Nanobody design against an HTH cro/C1-type protein

The site on this target, an HTH cro/C1-type domain-containing protein from Methanosarcinales, poses a problem of mixed chemistry. Aromatic side chains lie among acidic and basic ones on a largely helical surface, so a binder has to cover nonpolar patches without stranding the charges beside them. All structures and binding effects described here come from computation, not measurement.

Target sequence: MKPTCEIMVQKVLPAIRAELARSMMTDHGCTQQQVADILGLSRAAVSQYVSAKRGAEVGFSEDTIEEIKRFATQLVNNSSDKVLTEGMCNVCKFVQRSGWLYKNVPGAEYCILCKSDEED

Starting nanobody (VHH) sequence: QVQLVESGGGLVQAGGSLRLSCTASGRTSSILVMAWFRQAPGKEREFLATVILRSDSTYYMDSVKGRFTISRDKGKNTVYLQMDSLKPEDTAVYYCTALLRGPPLYDYWGQGTQVTVSS

Folding the sequences together gives this model.
């Protein structure tokens, strides 16, 4: 696995999940159990994300948080595995293309997590 | 759909400058980010610089910081890459990219413009 992909999987994806969970609870009134069901996580994992015990290594710019909040809204309105998978991919692309990742995560390089980048 | 047209490439001597332009047309109101990549022969695409259209926030990779400047003309849906102090290792095809909002996000690439820096 490329170093950037390891960073994305180990640090950035958990941070995205943490922001999603917080947005779903704060902005949409979801319970931790509802967040767990929608994100395909255990309630214990959701509790760790919302309490900042997990996914707290990376802080995001306002632009990135805005995109995560839009994704959270999409998930609450249409909670499917496809929406979740595509949305995670889209946020990852935004994190990389906005430049934030390279400024704030040492050693990060452009990482392709989604095979269909050219087909969209 | 969005179309991206790059221009401004060419041959330049080391130490010289070029200004690349990228004009977006079509569904441009959905564009979130425009960025520049390059690809030298036999190498992978290299991310160079980006601008977030809503905030005008910019970012540069260390390899080009201080030599390259990204800017935009808000009225023309155009971004520029001013390249100064060019080196032979900057020789590559330069690509403009746009990341559009929408379900799903759309990632568009121009056809590229050749930049050749001679000794």
């Amino acid at each position: 696995m490329k170093p950037t992909c390891e960073i994305m999987v180990q640090k950035v994806l958990p941070a995205i999940r943490a922001e999603l969970a917080r947005s779903m609870m704060t902005d949409h009134g979801c319970t931790q159990q509802q967040v767990a069901d929608i994100l395909g996580l255990s309630r214990a994992a959701v509790s760790q994300y919302v309490s900042a015990k997990r996914g707290a290594e990376v802080g995001f710019s306002e632009d990135t948080i805005e995109e995560i909040k839009r994704f959270a809204t999409q998930l609450v309105n249409n909670s499917s595995d496809k929406v979740l998978t595509e949305g995670m991919c889209n946020v990852c692309k935004f994190v990389q293309r906005s430049g934030w990742l390279y400024k704030n995560v040492p050693g990060a390089e452009y990482c392709i997590l989604c095979k269909s980048d050219e087909e969209d | 759909q969005v179309q991206l047209v790059e221009s401004g490439g060419g041959l330049v001597q080391a130490g010289g400058s070029l200004r690349l332009s990228c004009t977006a047309s079509g569904r441009t109101s959905s564009i979130l980010v425009m960025a520049w990549f390059r690809q030298a022969p036999g190498k992978e695409r290299e991310f160079l610089a980006t601008v977030i259209l809503r905030s005008d926030s910019t970012y540069y990779m260390d390899s080009v910081k201080g030599r390259f400047t990204i800017s935009r003309d808000k009225g023309k849906n155009t971004v520029y890459l001013q390249m100064d102090s060019l080196k032979p290792e900057d020789t590559a095809v330069y690509y403009c990219t746009a990341l559009l909002r929408g379900p799903p996000l759309y990632d568009y690439w121009g056809q590229g413009t050749q930049v050749t820096v001679s000794s």

Residues are numbered sequentially along each chain, not by an antibody scheme. Every substitution is in the binder, and each variant is made from and compared with the parent, the best design up to that point.

Variant 1. It seems from the prediction that T50->Y, in CDR2, is highly unfavorable to binding. The parent's T50 hydrogen-bonds to the backbone of target R97 and rests against target S98. With tyrosine, the model cannot place the binder reliably. A threonine this close to the target backbone probably leaves no room for a ring.

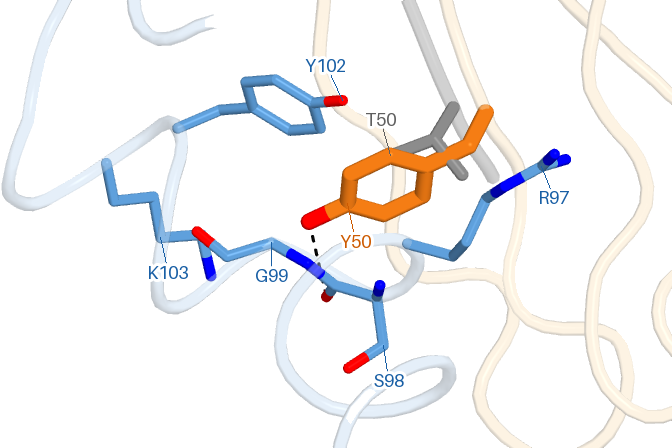
T50->Y near target R97, S98, G99 and Y102, with the old side chain in gray, the new one in orange and target residues in blue. These views use one predicted model apiece and draw its polar contacts as dashes; some don't hold up in repeat predictions, and the text doesn't count them.

Variant 2. By the model's reckoning, the L105->M variant is a stronger binder than the parent. In CDR3, L105 lies against target N90. M105 keeps that contact and adds backbone hydrogen bonds with target N90 and K93, while binder D107 gains a hydrogen bond to target Y110. The unbranched, flexible methionine may let the loop settle closer to the helix. This variant becomes the parent.

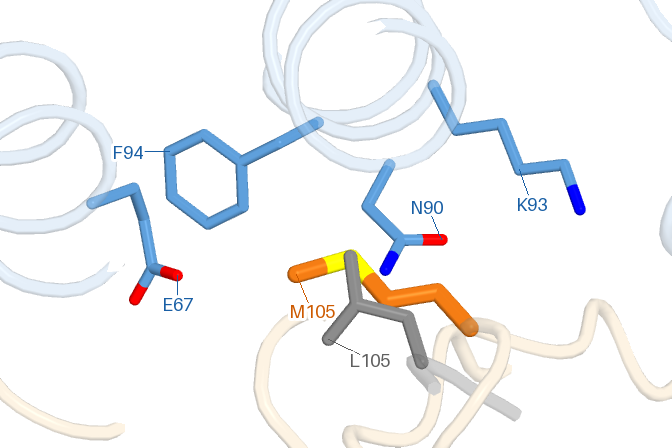
L105->M beside target N90, K93 and F94.

Variant 3. Judged against the parent, T50->I/R101->V confers greatly diminished predicted binding. Isoleucine removes the hydroxyl from position 50, and valine removes the CDR3 arginine that forms a salt bridge with target E67 and leans on target R70. No dependable pose emerges, and the loss cannot be assigned to either substitution alone.

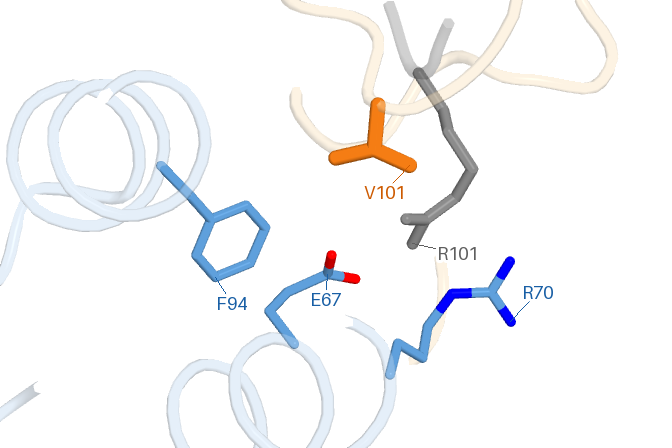
R101->V, overlaid on the parent's pose, with target E67, R70 and F94.

Variant 4. The modelled interaction made by the R101->Y variant loses strength against the parent. Tyrosine gives up both the salt bridge to target E67 and the contact with target R70, and only grazes target Q74. Arginine's pairing with E67 appears to outweigh any repulsion from the similarly charged R70.

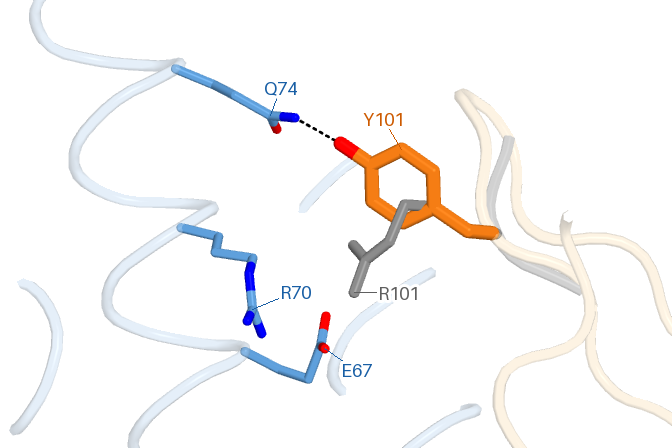
R101->Y with target E67, R70 and Q74.

Variant 5. Per the model, L99->E in CDR3 probably lowers affinity sharply. Leucine nestles among target K93, F94 and R97, whereas glutamate only brushes these and N90. Binder M105 loses its hydrogen bond to target K93 and binder D107 its bond to target Y110, and new contacts, including a salt bridge from D107 to K93, do not compensate. Despite the two positive charges, this patch seems to act as a nonpolar surface, formed by the F94 ring and the lysine and arginine stems.

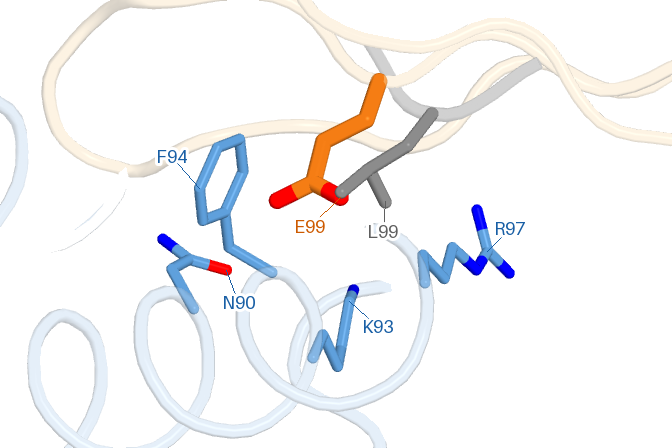
L99->E among target N90, K93, F94 and R97.

Variant 6. For this binder, Y59->F in CDR2 is predicted to be binding-neutral. Y59 touches only target G99 in this parent, while F59 also reaches target Y102 and K103. The broader contact brings no clear advantage, and the hydroxyl appears dispensable. The parent keeps Y59.

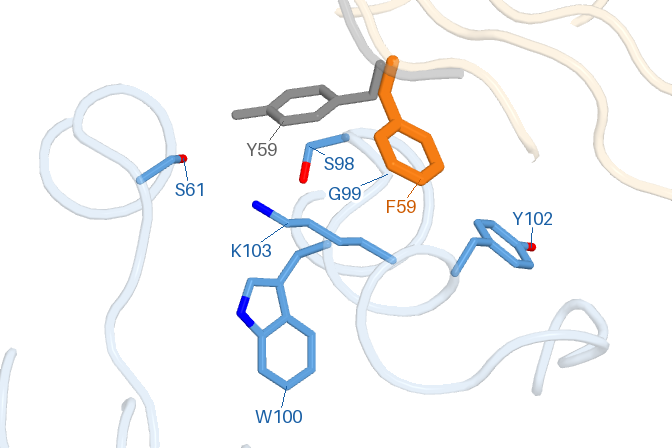
Y59->F near target G99, Y102 and K103.

Variant 7. It seems that V33->I/Y106->K, when modelled in the parent, is favorable to binding. In CDR1, I33 retains valine's contacts with target F94 and R97 and extends to S98. In CDR3, K106 gives up tyrosine's contact with target D120 and finds no lasting partner, while neighboring binder M105 gains target F94. Fuller packing from isoleucine's extra carbon is a plausible cause, but neither substitution is tested alone. Both pass into the new parent.

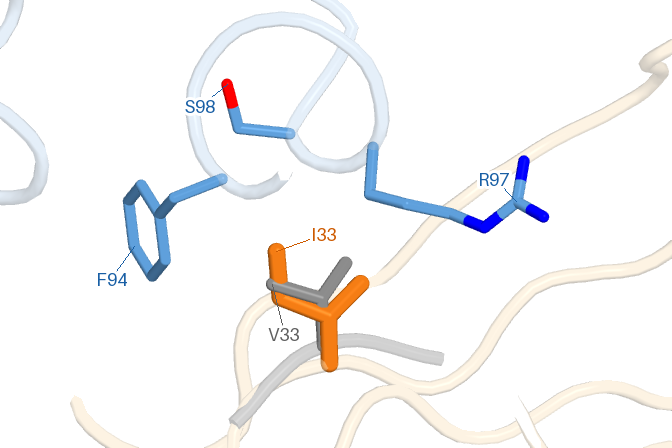
V33->I against target F94, R97 and S98.

Variant 8. By the model's reckoning, the Y59->I variant is about as good a binder as the parent. Y59 now contacts target G99, Y102 and K103 and hydrogen-bonds to the backbone of the last two. Isoleucine keeps only the G99 contact, which suggests that those bonds contribute little net energy. The parent is unchanged.

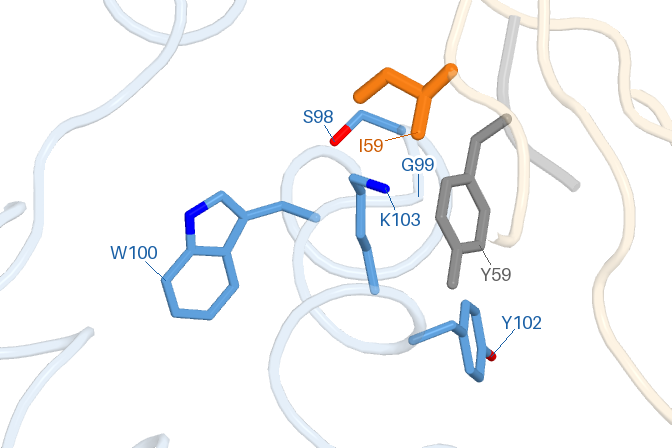
Y59->I with target G99, Y102 and K103.

Variant 9. Judged against the parent, I52->E in CDR2 confers no real change in predicted binding. Like isoleucine, glutamate lies against target D63 and S98. It adds a hydrogen bond to target S61, and binder R54 and S55 gain backbone hydrogen bonds with D63. These gains may be offset by placing one carboxylate beside another and by binder T50 losing touch with S98. I52 stays.

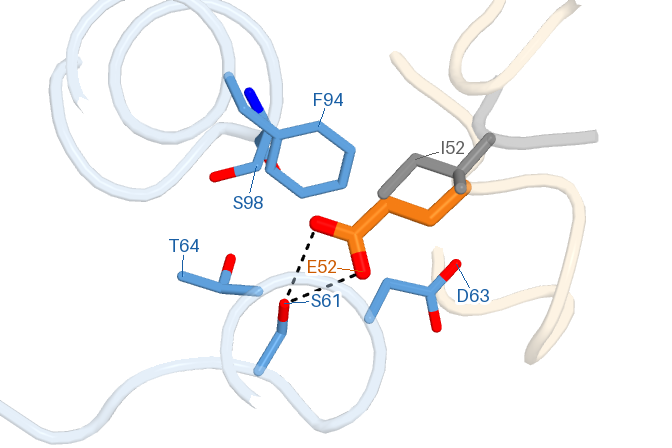
I52->E near target S61, D63 and S98.

Variant 10. The computed interaction made by the I52->G/Y59->M variant roughly keeps the strength of the parent. Glycine leaves only a trace of contact with target D63. Methionine holds target G99 and K103 but loses Y102 and tyrosine's hydrogen bonds. Binder R54 and D107 gain contact with target E66 and R97, respectively. Both substituted positions look tolerant, though compensation is possible, and neither change is kept.

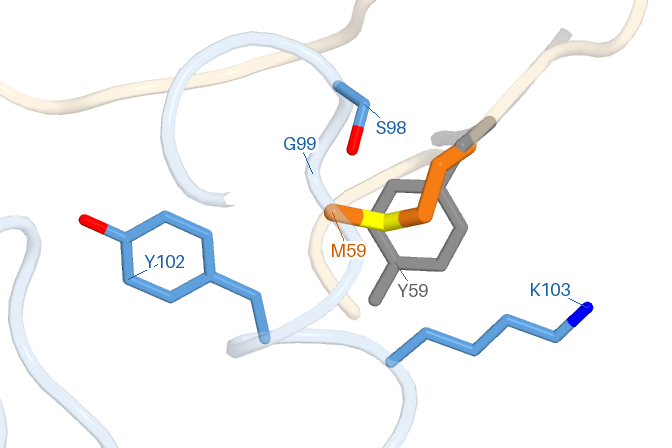
Y59->M beside target G99, Y102 and K103.

Variant 11. Per the model, L32->F/D107->F probably lowers affinity. In CDR1, F32 contacts target F94 just as leucine does. F107 lies against target R97 but lacks aspartate's salt bridge to it and hydrogen bond to target Y110. Binder I33 also loses contact with R97, and binder T50 loses its hydrogen bond to that residue's backbone. Added bulk may disturb the fit around R97, though either ring could be responsible.

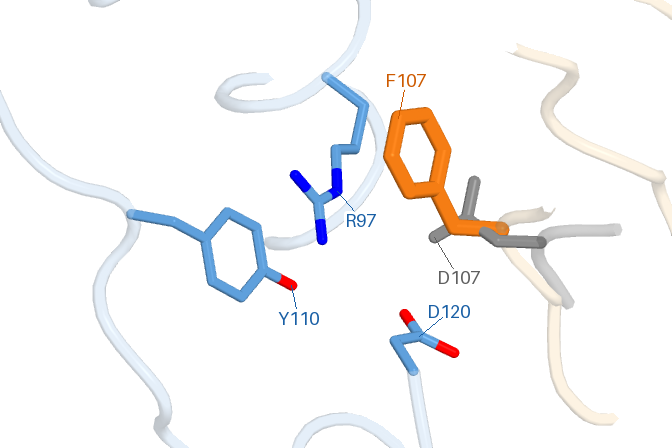
D107->F with target R97, Y110 and D120.

Variant 12. For this binder, L32->R is expected to hinder binding. The side chain leaves target F94 and forms a salt bridge with target E67, close to the positive R70. Binder R101 in turn loses both E67 and R70. The new arginine apparently displaces an existing charge pair and sacrifices a nonpolar contact to do so.

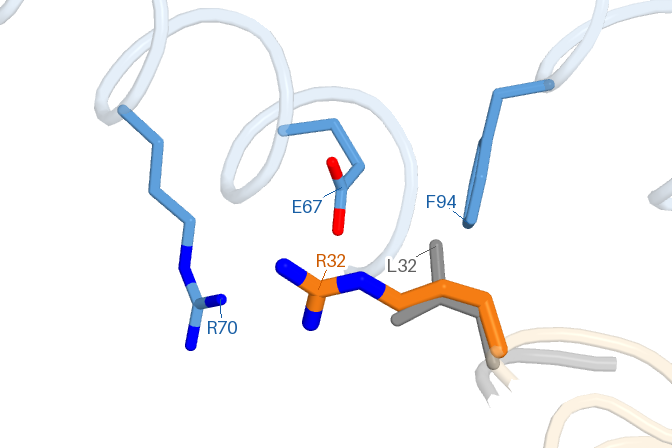
L32->R near target E67, R70 and F94.

Variant 13. It seems from the model that R101->F is highly unfavorable to binding. Arginine's contacts with target E67 and R70 vanish, and the ring makes no persistent contact of its own. Binder R54 picks up R70, while binder M105 slips off target F94. Together with the tyrosine result, this suggests that a neutral ring cannot replace a long cation here.

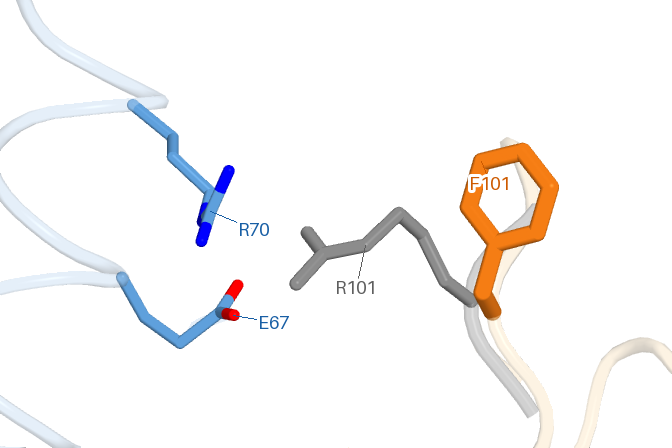
R101->F with target E67 and R70.

Variant 14. By the model's reckoning, the Y59->F variant is a stronger binder than the parent. Phenylalanine keeps the contacts with target G99, Y102 and K103 but drops tyrosine's backbone hydrogen bonds, and binder M105 loses target F94. The contacts do not explain the gain. The same substitution is neutral in variant 6, before V33->I/Y106->K, so its benefit may depend on context. F59 enters the parent.

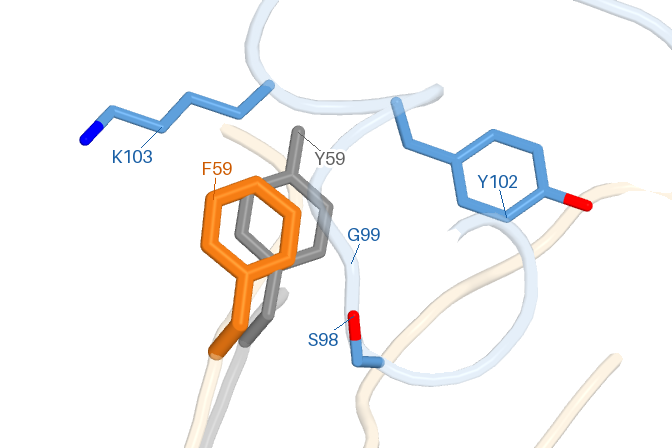
Y59->F against target S98, G99, Y102 and K103.

Variant 15. Judged against the parent, D107->Q confers essentially no change in predicted binding. Glutamine stays against target R97 without the salt bridge or the hydrogen bond to target Y110. Binder M105 regains target F94, while binder F37 and L99 lose target R97 and K93, respectively. The charge at 107 therefore seems optional, and its removal alone is unlikely to explain variant 11. D107 is retained.

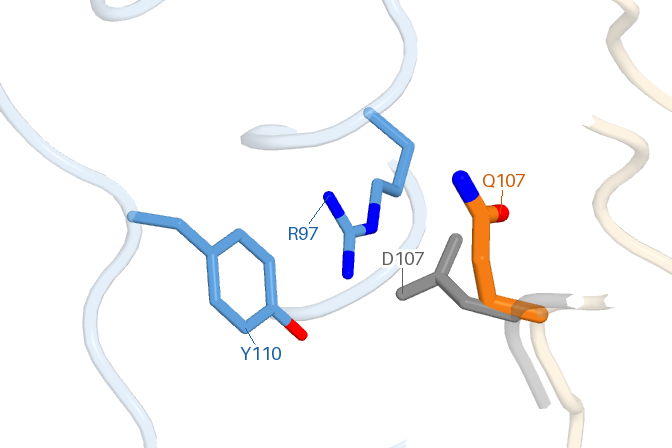
D107->Q beside target R97 and Y110.

Variant 16. The predicted interaction made by the L32->V/S55->N variant loses a great deal of strength against the parent. V32 still touches target F94, and N55 in CDR2 hydrogen-bonds to target D63 as serine does. The only contact lost is between binder I52 and F94, which hardly accounts for so large a drop, and the two substitutions cannot be separated.

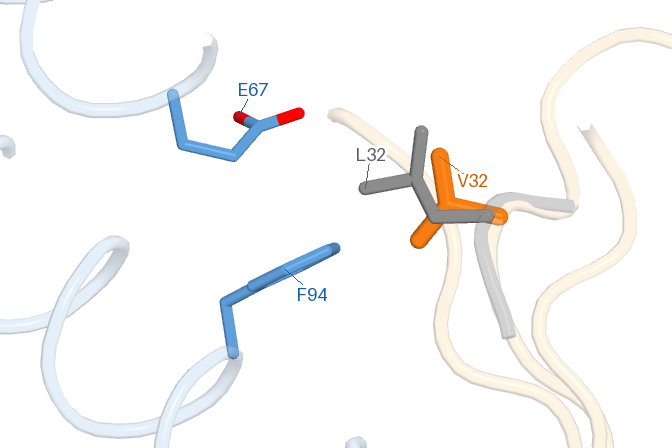
L32->V with target E67 and F94.

The best design overall is variant 14, which carries V33->I/Y59->F/L105->M/Y106->K and is predicted to bind far better than the start, with a confidently modelled interface.

Final sequence: QVQLVESGGGLVQAGGSLRLSCTASGRTSSILIMAWFRQAPGKEREFLATVILRSDSTFYMDSVKGRFTISRDKGKNTVYLQMDSLKPEDTAVYYCTALLRGPPMKDYWGQGTQVTVSS

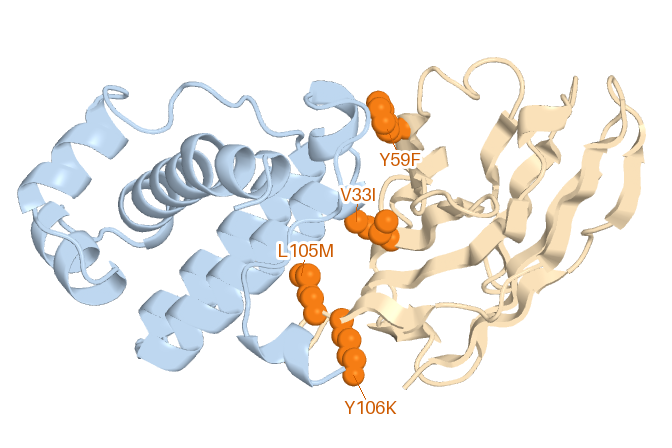
The final complex, with the target in pale blue, the binder in pale orange and the side chains that differ from the start as orange spheres.

The predictions favor a binder that covers target F94 and the stems of K93 and R97 with medium-sized aliphatic side chains: leucine at 32 and 99, and isoleucine at 33. Around that core they favor a small hydroxyl-bearing residue at 50 against the R97 backbone, arginine at 101 to pair with target E67, and methionine at 105 along target N90 and K93. Binder S55 and S57 supply hydrogen bonds to target D63, though neither is varied alone.

Positions 52, 59 and 107 allow more freedom. Phenylalanine at 59 has an edge in the final background, and glutamine serves as well as aspartate at 107. The predictions argue against a ring at 50 or 101, a carboxylate at 99, and an arginine at 32 that competes for E67. Every variant that replaces L32 fares worse, though two of the three also carry another substitution.